Q: The target is Migration and invasion enhancer 1, from Cyclorrhapha: MVKVEVEYCGTCNFSGQCQLLRQFLLASNPDLEVSCRQGRRGSFEVAIDGQLVHSKLSSLAFPQHASVLDQVQRAQRGESVNTVREEPIKDCILM

The starting binder is a nanobody: ELQLVESGGGLVQAGGSLTVSCAASGFTENVYLSGWSRQAPGKERELVAGIFKDGETFYADTVKGRFTISRDNAKNTLYLQMNSLKPEDTAMYYCARETYSPRDPYNYIQWGQGTQVTVSG

With residues numbered sequentially along each chain, where is the site?

A: It includes the target's T11 to F14, G16, Q17 and L20, the loop residues R41 and G42, the stretch from K56 to F62, and a loop around E86 to I89. All structures and outcomes here are computed, not measured in experiments.

Q: The first candidate is Y32->K. The binder's Y32, in CDR1, only grazes the target's C12. Is this likely to hurt the interaction?

A: Yes, it is predicted to hurt badly. No reliable pose emerges, so contacts can't explain why, though a flexible, charged chain may be a poor substitute for the ring.

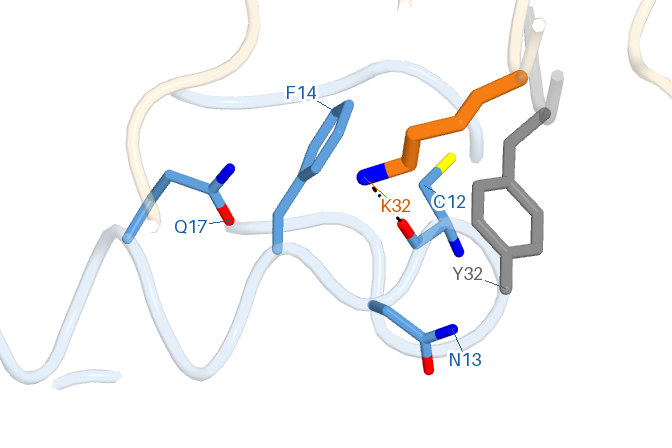
Y32->K near target C12, N13, F14 and Q17, with the old side chain gray, the new one orange and the target's residues blue. Here and below, any dashes link polar atoms that lie close in one sampled model; the text goes by what most predictions agree on, which may be fewer bonds.

Q: In CDR3, I109 rests against the target's F62. With I109->T, does the binder become less sticky?

A: No, it is predicted to become much stickier, and this is now the current lead. T109 just brushes the target's F62 and E87. The binder's W111 gains packing with target A61, while its E56 and Y106 lose packing with target R41 and H65, respectively. A small polar side chain probably suits the neighbourhood of acidic E87 better.

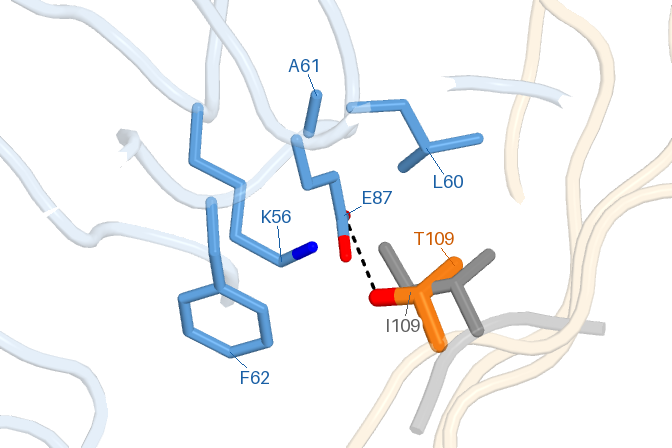
I109->T beside target K56, L60, A61, F62 and E87.

Q: E98, also in CDR3, lies against the target's F14 and forms a salt bridge with its K56. How does E98->L affect the favourability of binding?

A: Predicted favourability drops sharply, and the complex can't be modelled with confidence. Leucine has no charge to pair with the lysine, which is the likely cause.

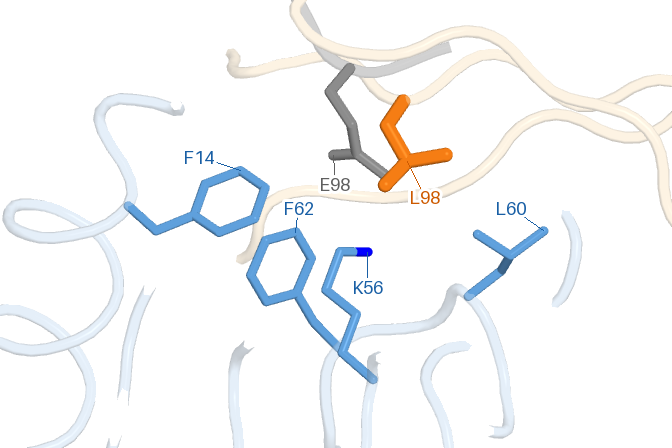
E98->L among target F14, K56, L60 and F62.

Q: True or false: with E98->M, replacing that same partner of target F14 and K56, the binder no longer binds as well as the current lead.

A: True, it is expected to bind far less well, again without a dependable pose. Methionine is long and flexible like glutamate, which suggests that shape can't make up for the missing charge.

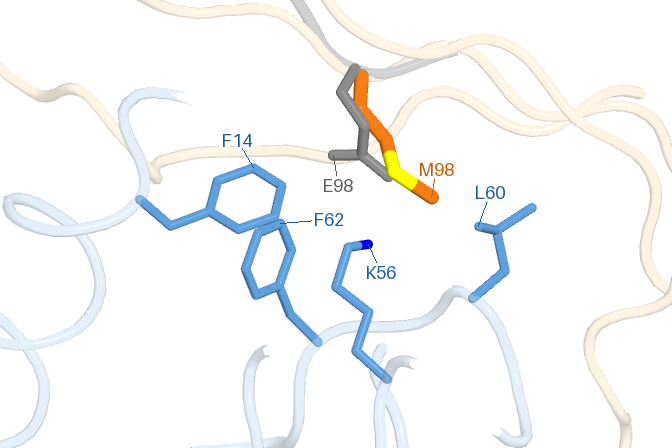
E98->M laid onto the earlier design's pose, with target F14, K56, L60 and F62.

Q: Is E98->D, shortening the side chain that meets target F14 and K56, likely to hurt?

A: No, it is predicted to help, and it joins T109 in the current lead. D98 keeps both the packing and the salt bridge, so the contacts don't explain the gain. Perhaps the shorter acid gives up less freedom on binding.

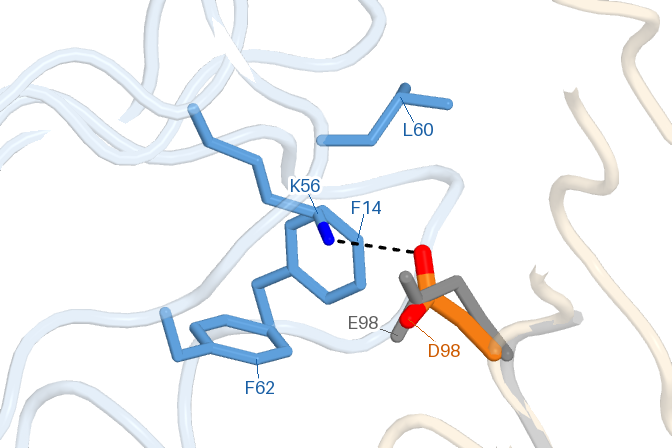
E98->D among target F14, K56, L60 and F62.

Q: In CDR2, E56 forms a salt bridge with the target's R41. Does E56->N make the binder less sticky?

A: Yes, less sticky in the prediction. N56 hardly reaches the arginine, and losing the charge pair probably accounts for the decline.

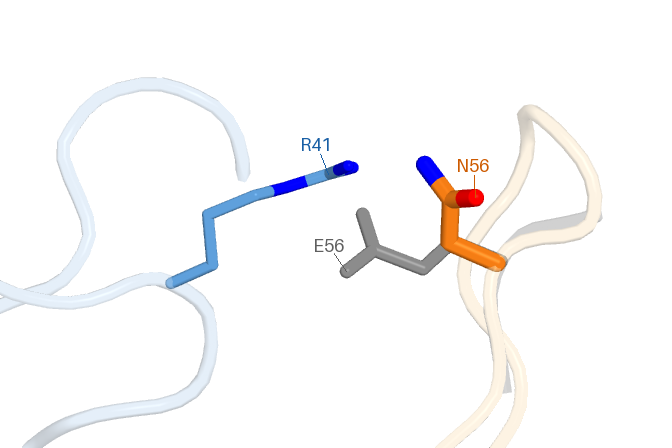
E56->N beside target R41.

Q: F58, in CDR2, sits against the target's L60. What does F58->S do to the favourability of binding?

A: Computed favourability goes down. The serine makes no lasting target contact, although the binder's L47 gains packing with target S59. This position may need more hydrophobic bulk than serine offers.

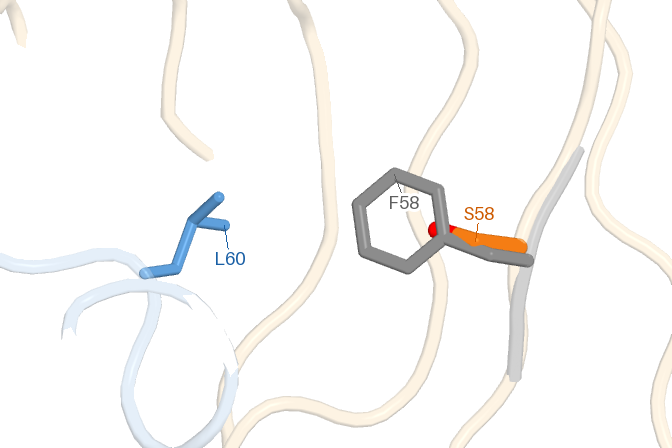
F58->S beside target L60.

Q: In the current lead, the binder's Y32 lies against target C12 and N13 and hydrogen-bonds to N13. True or false: Y32->R weakens binding.

A: True, and the predicted loss is large. R32 still meets C12 and hydrogen-bonds to its backbone, but the N13 contacts vanish. The binder's S37 loses its hydrogen bond to target S59, and its R45 stops packing against target E86. Its E44 no longer sits near that like charge, but any relief seems insufficient. With lysine also faring badly, position 32 appears to prefer a neutral ring to a positive chain.

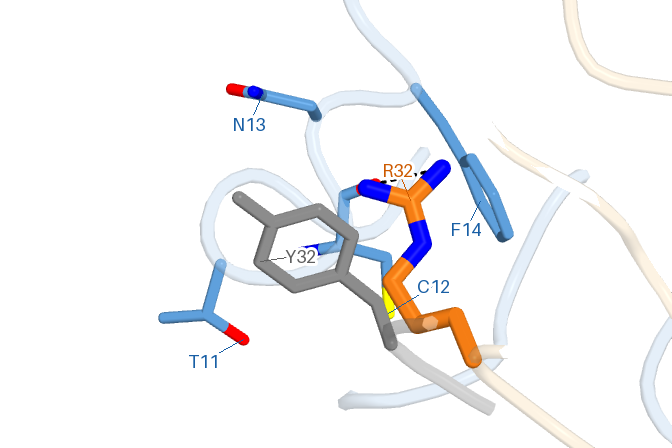
Y32->R near target T11, C12, N13 and F14.

Q: L33, in CDR1, lightly touches the target's F14, G42, K56 and L60. Is L33->N likely to hurt?

A: Yes, it is predicted to hurt. N33 settles against target C12, but a polar amide may suit the partly greasy surroundings less well than leucine.

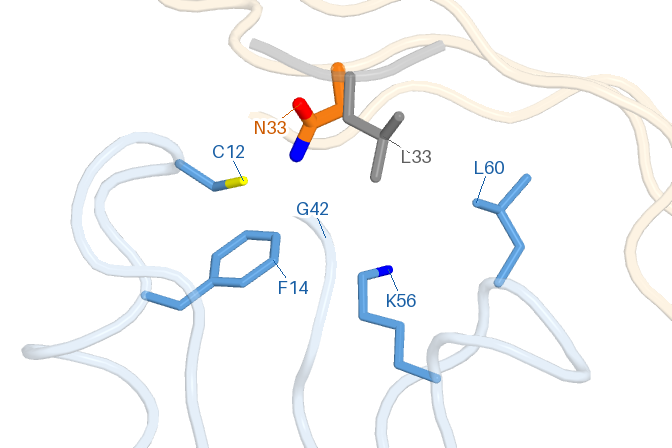
L33->N among target C12, F14, G42, K56 and L60.

Q: G35, also in CDR1, makes only glancing contact with the target's L60. With G35->Y, is the binder less sticky?

A: Yes, far less by prediction, and no trustworthy pose is found. There is probably no room for a large ring where glycine sits.

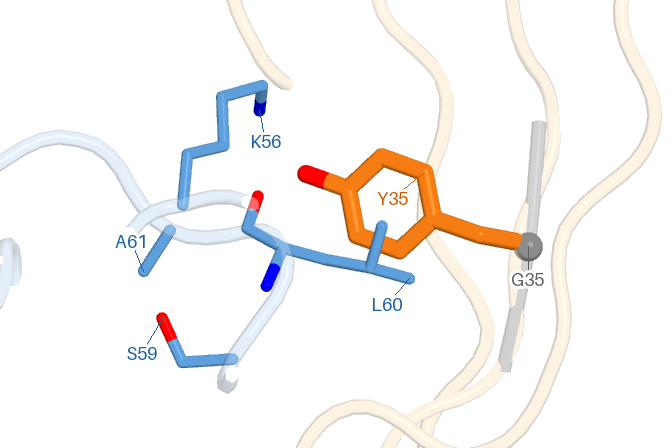
G35->Y laid onto the earlier design's pose, with target K56, S59, L60 and A61.

Q: The current lead's T109 now hydrogen-bonds to the target's E87. How does T109->V affect the favourability of binding?

A: It falls steeply in the prediction. V109 leans on target F62, while the binder's Y32 loses its hydrogen bond to target N13 and its R45 loses packing with target E86. Valine has nearly threonine's shape, so this result, like the one for isoleucine, points to the hydroxyl as the useful feature.

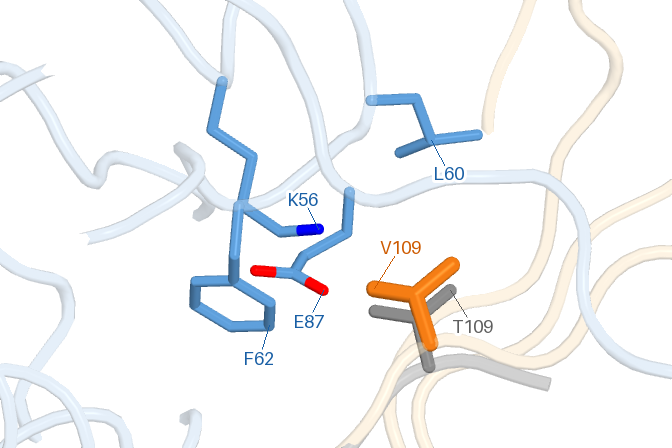
T109->V beside target K56, L60, F62 and E87.

Q: N107, in CDR3, has no consistent target contact in the current lead. True or false: with N107->W, the binder binds less well.

A: True, modelled binding is weaker. W107 packs against target N13 and F14, hydrogen-bonds to the backbone of N13, and bonds through its own backbone to target Q17. Meanwhile the binder's Y32 loses packing with N13, and its E44 is no longer near target E86. The new contacts don't explain a loss, but the bulky ring may compete with Y32.

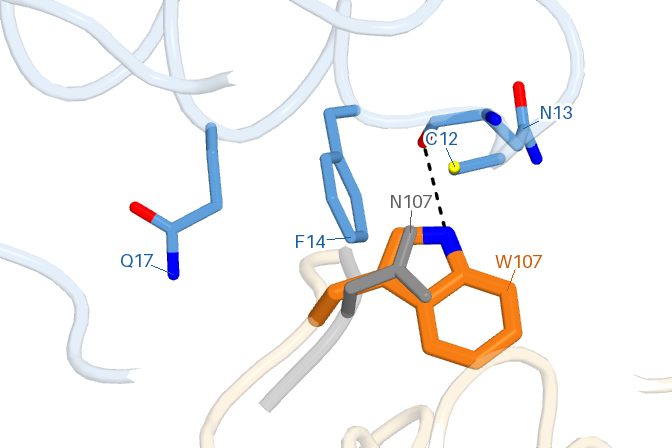
N107->W near target C12, N13, F14 and Q17.

Q: P105, in CDR3, also lacks a stable contact with the target. Is P105->G likely to hurt?

A: No, it is expected to help, and the current lead now carries it with D98 and T109. G105 only skims target G16, but the binder's Y106 gains packing with target Q17 and its W111 hydrogen-bonds to target E87, while its R45 loses packing with target E86. Replacing rigid proline may let the loop seat its other residues better.

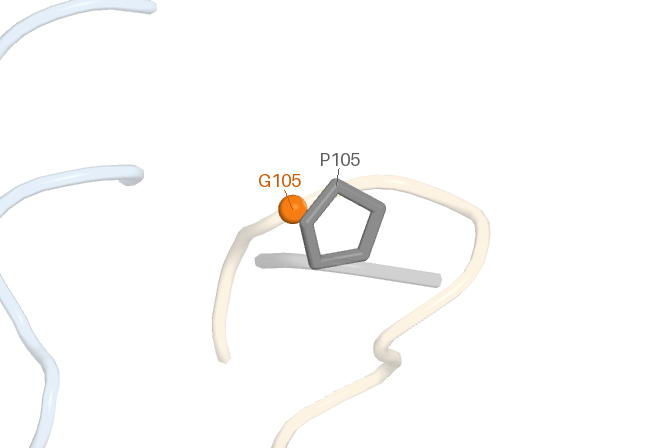
P105->G, with no target residue close enough to be drawn.

Q: Back at the binder's F58, which rests on target L60, does F58->I reduce stickiness?

A: No, predicted stickiness is about equal, and the current lead keeps F58. Isoleucine makes no persistent target contact, but the binder's L33 and L47 gain packing with target L60 and L57, respectively, and its N107 hydrogen-bonds to the backbone of target C12. Since serine also loses the L60 contact and does worse, hydrophobic bulk may matter by supporting neighbouring residues.

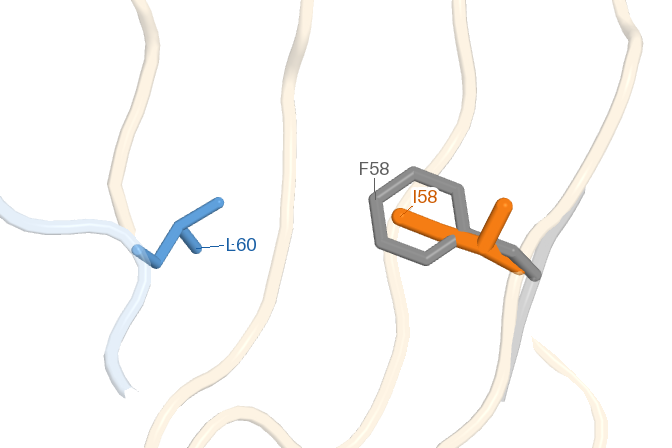
F58->I beside target L60.

Q: The binder's D98 touches target F14 and pairs with target K56. How does D98->W change the favourability of binding?

A: Predicted favourability goes far down, leaving no pose to rely on. As with leucine and methionine, the missing charge is the likely reason, perhaps compounded by crowding.

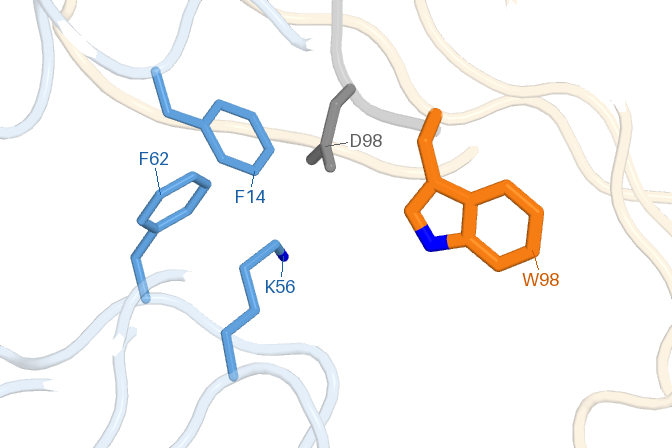
D98->W among target F14, K56 and F62.

Q: F52, in CDR2, nestles against the target's C12, R41 and G42. True or false: with F52->Y, the binder falls short of the current lead.

A: True, it is predicted to bind less well. Y52 keeps that packing and adds hydrogen bonds to the backbones of R41 and G42. The binder's R45 also gains packing with target E86, and its N107 a hydrogen bond to the backbone of C12. These gains don't explain the result, though stripping water from the hydroxyl might cost more than its bonds repay.

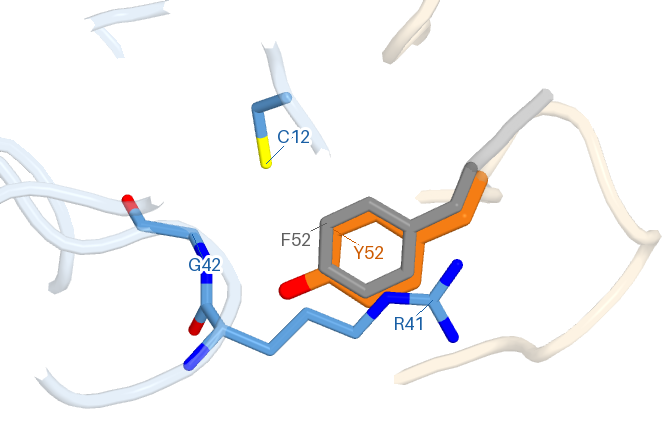
F52->Y beside target C12, R41 and G42.

Q: Which candidate is best overall?

A: The one carrying E98->D + P105->G + I109->T, which has a confidently modelled interface and is predicted to bind far better than the start. Its sequence is: ELQLVESGGGLVQAGGSLTVSCAASGFTENVYLSGWSRQAPGKERELVAGIFKDGETFYADTVKGRFTISRDNAKNTLYLQMNSLKPEDTAMYYCARDTYSPRDGYNYTQWGQGTQVTVSG

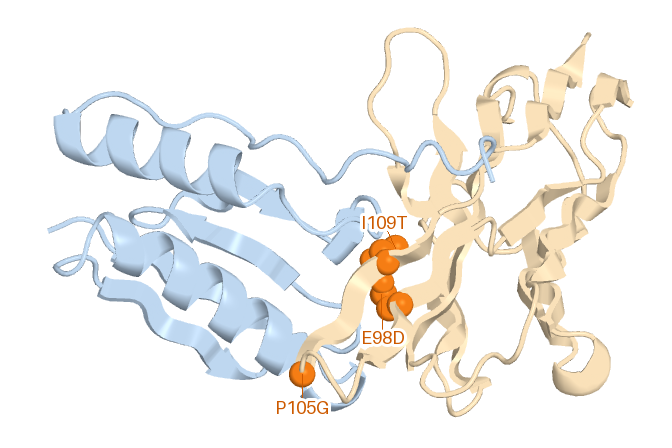
The whole final complex, with the target pale blue, the binder pale orange and the side chains that differ from the start as orange spheres.

Q: What does this target want from a binder?

A: The predictions favour acids facing its positive residues: binder position 98, preferably aspartate, against target K56, and binder E56, alongside D54, against target R41. They favour threonine at 109 for the target's E87, tyrosine at 32 for its C12 and N13, and phenylalanine at 52 for its C12, R41 and G42. Around these, the binder does well with leucine at 33, a sizeable hydrophobic residue at 58, and glycine at 35 and 105.

The binder's framework carries part of the modelled interface too, though no mutation tests it. S37 and L47 meet the target's S58 to L60, while R45, Y94 and W111 engage its loop from E86 to I89.

The predictions disfavour uncharged replacements at binder positions 56 and 98, a positive chain at 32, a large ring at 35 or 107, small polar residues at 33 and 58, and a purely hydrophobic side chain at 109. Extra hydrogen bonds alone are a poor guide, since both Y52 and W107 add them and still lower predicted binding.